Biochemist: The target is small ribosomal subunit protein bS16 from Parafilimonas.

Target sequence: MAVKIRLQRHGSKKRPFYFIVIADARAPRDGKFIQKIGTYNPLTVPATIQLDRQKALEWLHKGAEPTDTVRRILSFKGVLYLKHLLRGVKLGLFDEAAAMQKFQKWHEEHEVHVKRRSDEHKRARIAARPQPAARKAQAPDSTEA

Starting minibinder: MKFFSQEEIQEFYDKQDELMKAFLPERDEAFQAAFEEEFEDDDDDEHHEATEIFYEFLEFFDELDKIMDYVEEEFLEAQ

Structural biologist: All structures and effects here come from comparing predicted interfaces, so they are computed rather than measured.

Biochemist: Does L24W/E38Y make the binder–target association less stable?

Structural biologist: No, predicted stability is about the same, so the start remains the running best. On the binder's first helix, Trp24 keeps leucine's contact with target Trp106 and adds Tyr81. Tyr38, in the binder's loop, only grazes target Thr69 and Arg72. The extra aromatic bulk brings no net gain.

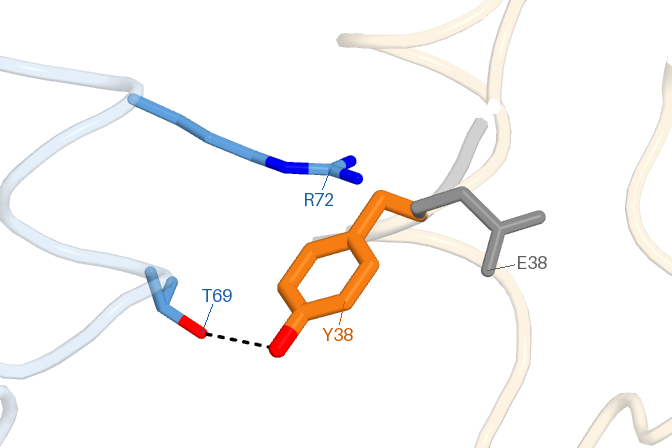
E38Y beside target Thr69 and Arg72, with the old side chain gray, the new one orange and target residues blue. Dashes in these pictures mark polar contacts in a single prediction; the description keeps to bonds found in a majority of the models.

Biochemist: Would you expect Q6K/F54L to help this binder engage the target?

Structural biologist: Yes, it should help, and it becomes the running best. Binder position 6 still only brushes target Leu91, while Leu54, on the second helix, rests against target Arg72 as phenylalanine did. These contacts don't explain the gain.

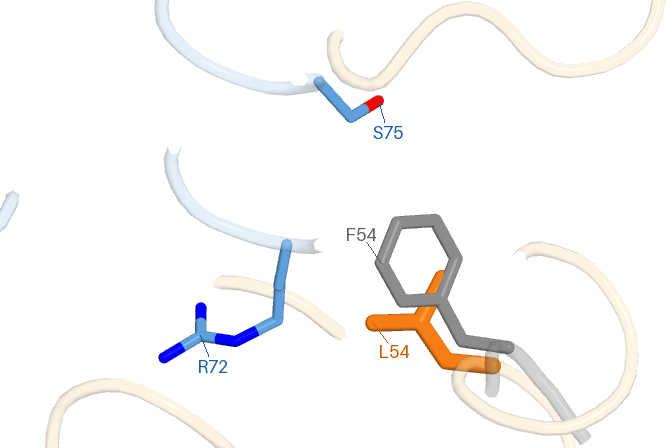
F54L with target Arg72 and Ser75.

Biochemist: Is binding lost with L58M/D65G?

Structural biologist: Yes, predicted binding declines. Binder Met58 lies against target Arg71 and Arg72 just as leucine does. Gly65, however, gives up aspartate's salt bridges to target Lys83 and Arg87. That lost charge pairing is the likelier cause, and glycine may also loosen the helix.

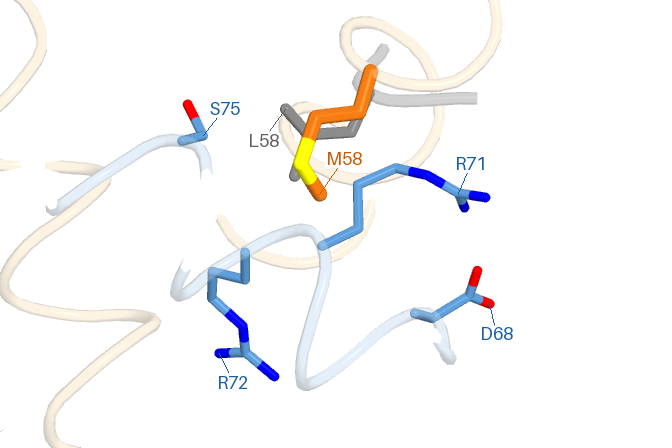
L58M with target Asp68, Arg71, Arg72 and Ser75.

Biochemist: Is the K21L/Y55D variant a stronger binder?

Structural biologist: Yes, it is predicted to be stronger and becomes the running best. Binder Leu21 settles against target Tyr81, which lysine hardly reached. Asp55 trades tyrosine's packing for a salt bridge with target Arg72, despite the like charge of target Asp68 nearby. Either the greasy contact or the charge pair could be responsible.

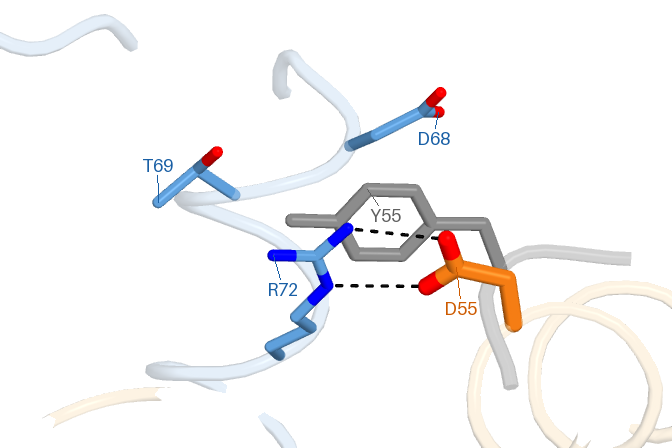
Y55D with target Asp68, Thr69 and Arg72.

Biochemist: What does Y13R/F35L do to affinity for the target?

Structural biologist: It sharply reduces predicted affinity. Binder Tyr13 nestles among target His84, Gly88, Leu93 and Phe94; arginine loses Gly88, Phe94 and the hydrogen bond to the His84 side chain. Binder Leu35 keeps only target Tyr40, whereas phenylalanine also reaches Ile49, Arg72, Ile73 and Phe76. Both sites seem suited to broad rings.

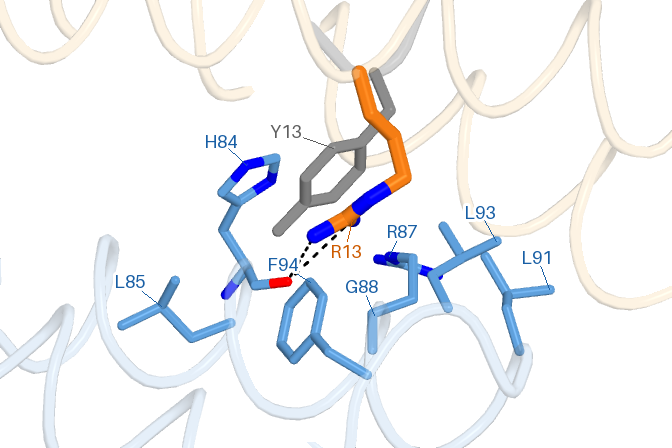
Y13R with target His84, Gly88, Leu93 and Phe94.

Biochemist: Does Q16H/A34G make the association less stable?

Structural biologist: Yes, much less stable in the model. Binder His16 still touches target His84, and position 34 has no lasting contact either way. But binder Tyr13 and Asp17 lose hydrogen bonds to His84. Histidine may disturb that network, or glycine may weaken the first helix.

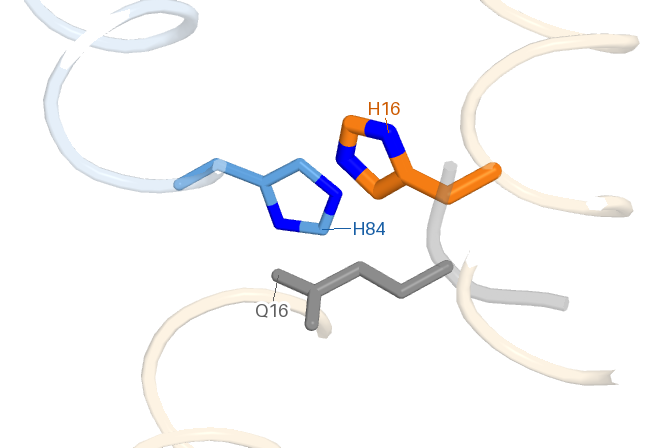
Q16H with target His84.

Biochemist: Would you expect M20L/M68D to help engagement?

Structural biologist: No, it should hinder engagement badly. Binder Met20 spans target Leu80, Tyr81 and His84, while the branched leucine reaches only Tyr81. Binder Asp68 stays against target Arg87 and gains a hydrogen bond to His84, but binder Asp17 loses its own. The new bond apparently cannot offset the disruption.

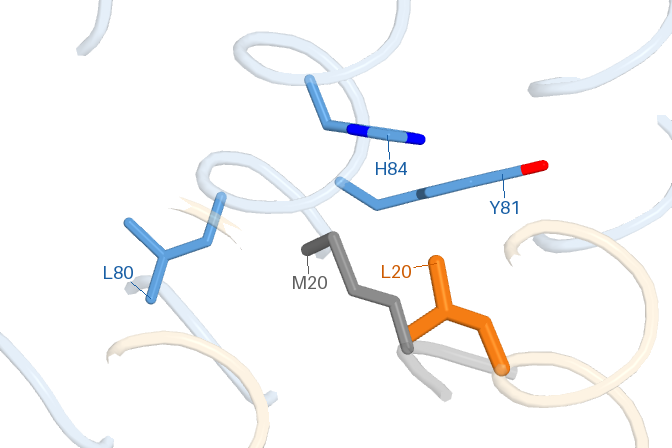
M20L with target Leu80, Tyr81 and His84.

Biochemist: Is binding lost with I9F/E29N?

Structural biologist: Yes, modelled binding declines. Binder Phe9 meets target Leu91 as isoleucine does, and Asn29 removes a like-charge approach to target Glu120 while just skimming Arg117. Neither change looks harmful, so the contacts leave this unexplained.

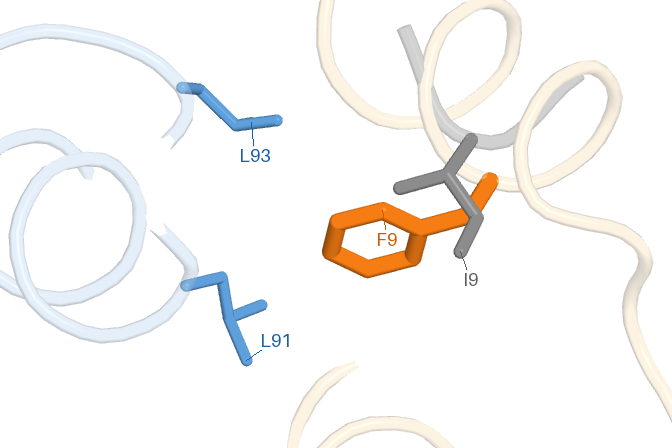
I9F with target Leu91 and Leu93.

Biochemist: Is F31M/E72P a stronger binder?

Structural biologist: No, it is predicted to be far weaker. Binder Met31 keeps target Arg72 and Phe76 but loses Ser75. Binder Pro72 forfeits glutamate's salt bridges to target Arg87 and Lys90 and its contact with Leu91. Proline also lacks the backbone NH a helix needs, which probably adds to the damage.

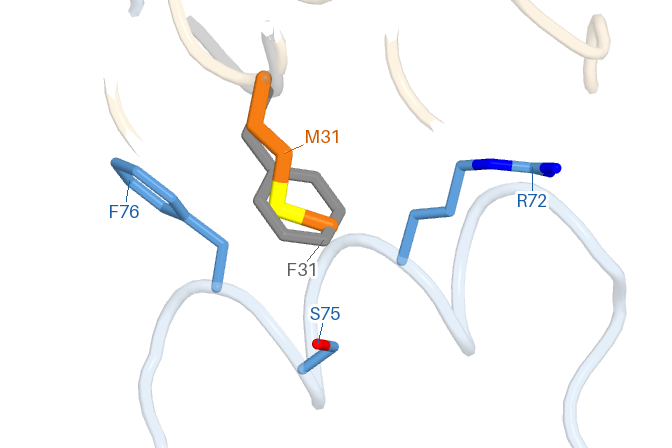
F31M with target Arg72, Ser75 and Phe76.

Biochemist: What does Q32N/D55E do to affinity?

Structural biologist: It greatly reduces computed affinity. Binder Gln32 lies against target Phe76, Val114 and Arg117, and the shorter asparagine retains only Arg117. Binder Glu55 keeps the salt bridge to target Arg72 but now presses against the negative Asp68. Side-chain length may matter at both positions.

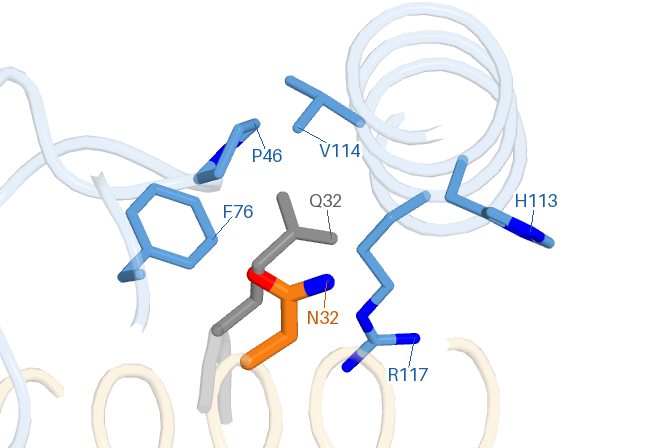
Q32N with target Phe76, Val114 and Arg117.

Biochemist: Does E72D/F75K make the association less stable?

Structural biologist: Yes, predicted stability falls steeply. Binder Asp72 keeps the charge but scarcely reaches target Arg87 and Lys90, and Lys75 abandons phenylalanine's contact with target Leu91. Binder Ile9 loses Leu91 too, so this end of the binder seems to lose its hydrophobic hold.

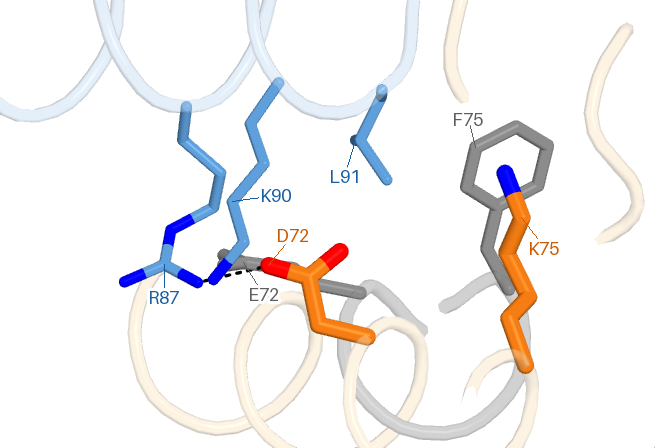
E72D/F75K with target Arg87, Lys90 and Leu91.

Biochemist: Would you expect Q32L/M68D to help?

Structural biologist: No, it should hinder engagement considerably. Binder Leu32 keeps target Phe76 and Arg117 but exchanges Val114 for Pro46. Binder Asp68 again hydrogen-bonds to target His84. Both variants carrying M68D fare very poorly, which casts suspicion on replacing that methionine with a charge, though neither isolates it.

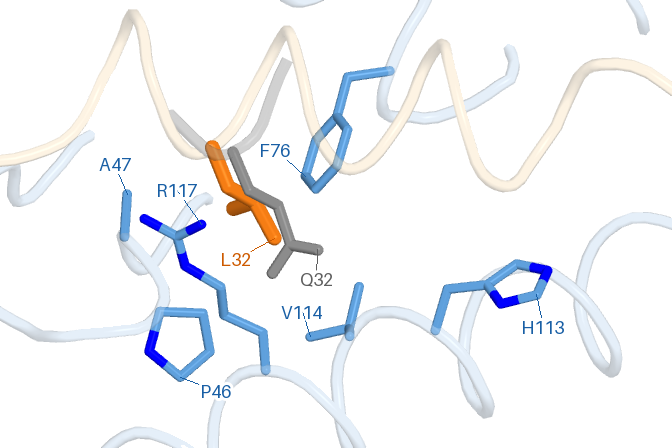
Q32L with target Pro46, Phe76, Val114 and Arg117.

Biochemist: Is binding lost with Q32E/E72Q?

Structural biologist: Yes, binding is expected to decline. Binder Glu32 holds only target Arg117, and binder Asp28 loses hydrogen bonds to target His110 and His113. Binder Gln72 still reaches target Arg87, Lys90 and Leu91, but a neutral amide cannot form salt bridges. Keeping the shapes while moving the charge seems not to be enough.

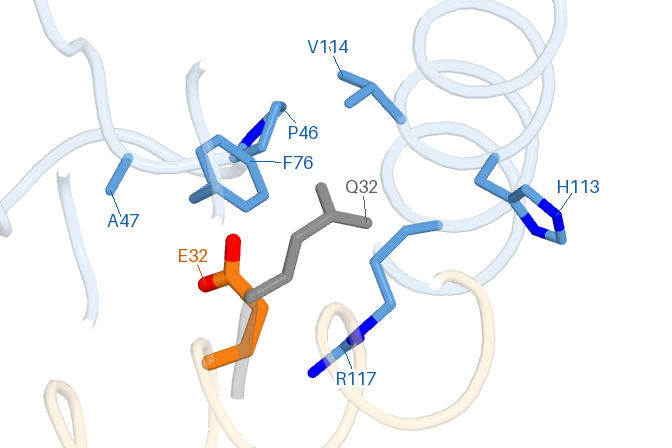
Q32E with target Phe76, Val114 and Arg117.

Biochemist: Is L24M/T51L a stronger binder?

Structural biologist: Yes, stronger by prediction, and it becomes the running best. Binder Leu24 touches only target His113, whereas methionine stretches across Trp106, Glu109, His110 and His113. Binder Leu51 leans on target Arg72, which threonine barely met, and binder Arg27 gains hydrogen bonds to target Ser75. Methionine's flexibility plausibly suits this helical face, though the edits share the credit.

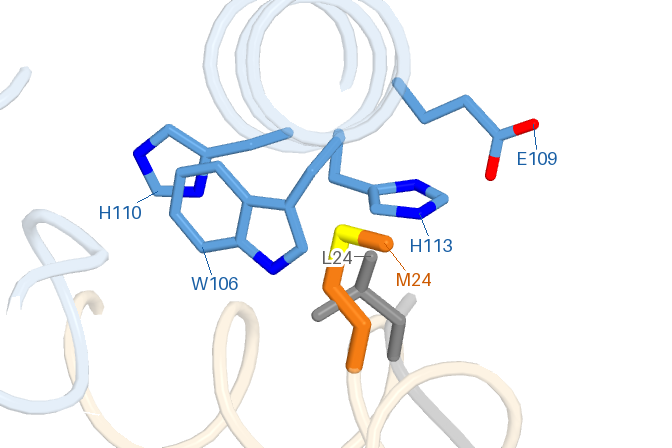
L24M with target Trp106, Glu109, His110 and His113.

Biochemist: What does D17E/F39R do to affinity?

Structural biologist: It leaves predicted affinity about the same, so neither edit is kept. Binder Glu17 preserves the hydrogen bonds to target Tyr81 and His84 and adds a salt bridge to Lys102. In the binder's loop, Arg39 loses phenylalanine's contact with target Leu43. Gain and loss may cancel.

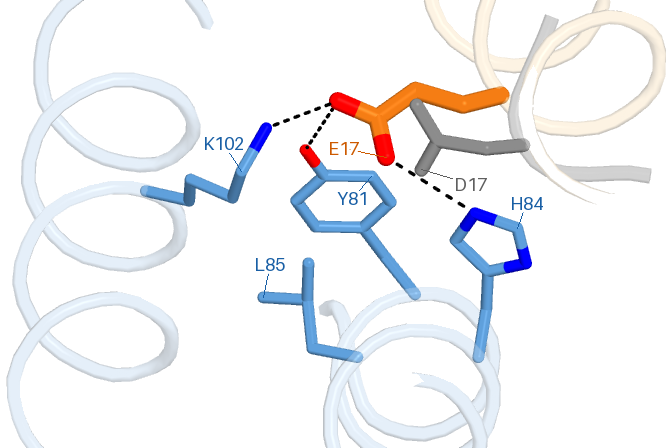
D17E with target Tyr81, His84 and Lys102.

Biochemist: Does M20Q/E72D make the association less stable?

Structural biologist: Yes, the modelled association is less stable. Binder Gln20 keeps target Tyr81 but loses His84, as leucine did. Binder Asp72 pairs with target Arg87 yet misses Lys90 and Leu91, presumably because it is too short.

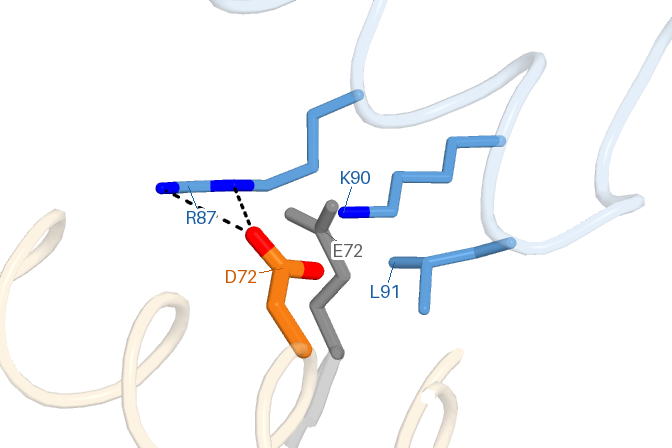
E72D with target Arg87, Lys90 and Leu91.

Biochemist: Would you expect F35Y/E72N to help?

Structural biologist: No, it should hinder engagement. Binder Tyr35 gains hydrogen bonds to target Thr69 and Arg72 but loses Tyr40, including a backbone hydrogen bond. Binder Asn72 retains target Leu91 without either salt bridge. The new polar contacts apparently don't repay those losses.

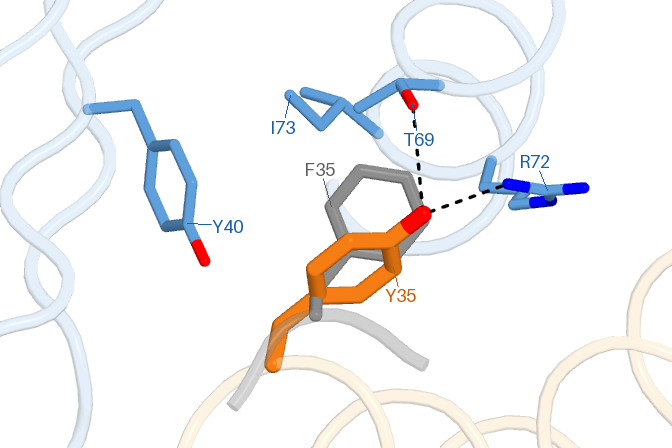
F35Y with target Tyr40, Thr69 and Arg72.

Biochemist: Is binding lost with F31L/E72M?

Structural biologist: Yes, predicted binding declines. Binder Leu31 no longer reaches target Ile49 and Ile73, although binder Phe35 picks up both. Binder Met72 lies along target Arg87, Lys90 and Leu91 without pairing with the charges, suggesting again that reach alone is insufficient there.

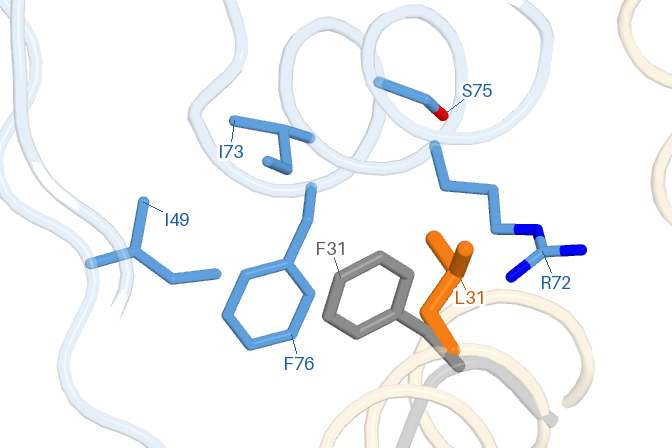
F31L with target Ile49, Arg72, Ile73 and Phe76.

Biochemist: Is E38K/D55M a stronger binder?

Structural biologist: No, it is expected to be much weaker. Binder Lys38 loses glutamate's contact with target Pro42, and Met55 replaces the salt bridge to target Arg72 with simple packing. Both edits remove negative charge facing a basic target, a plausible cost. Binder Met24 also loses target His110 and His113.

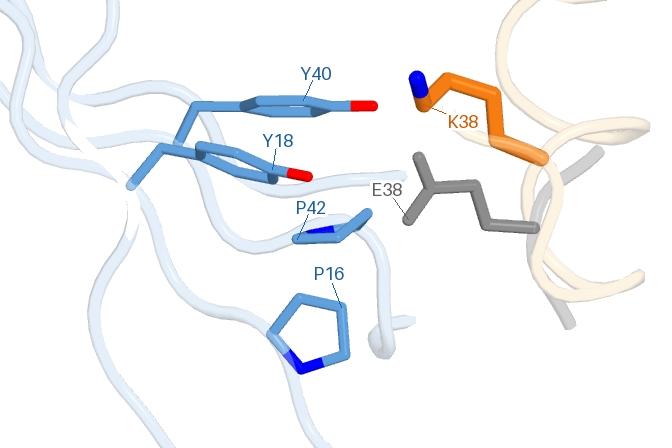
E38K with target Pro16, Tyr18, Tyr40 and Pro42.

Biochemist: Which design comes out best overall?

Structural biologist: The one carrying Q6K/K21L/L24M/T51L/F54L/Y55D. It is predicted to bind far better than the start, with a confidently modelled interface.

Final sequence: MKFFSKEEIQEFYDKQDELMLAFMPERDEAFQAAFEEEFEDDDDDEHHEALEILDEFLEFFDELDKIMDYVEEEFLEAQ

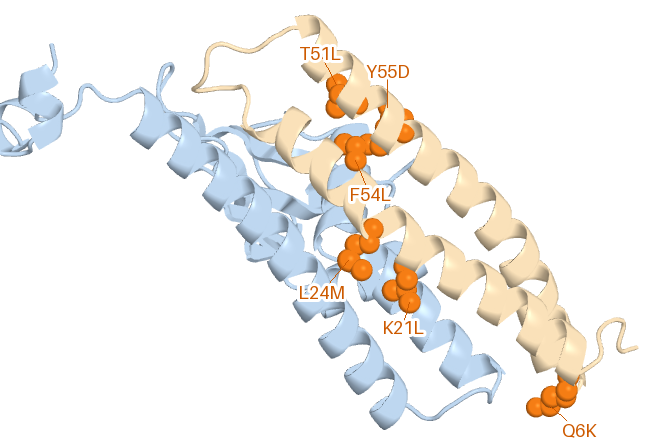
The final complex, with the target pale blue, the binder pale orange and side chains that differ from the start as orange spheres.

Biochemist: What does this target want from a binder?

Structural biologist: The predictions favor hydrophobic contacts along the binder's first helix and well-placed acids along its second, though paired edits leave each residue's role an inference. On the first helix, they favor Tyr13, Asp17 or Glu17, Met20 and Leu21 around target Tyr81 and His84, and Met24 across the Trp106–His113 face. Phe31 and Phe35 suit the target patch spanning Tyr40, Ile49, Ile73 and Phe76, and Gln32 suits target Val114 and Arg117.

On the second helix, they favor leucines and a short Asp55 around target Arg72, Asp65 and Met68 by target Arg87, and Phe75 against target Leu91. Binder position 72 appears to need both glutamate's length and its charge to bridge target Arg87 and Lys90.

They disfavor glycine or proline in the helices, smaller replacements for the rings at binder positions 31 and 35, charges in place of binder Tyr13, Met68 or Phe75, and new hydrogen bonds that come at the expense of established packing or salt bridges.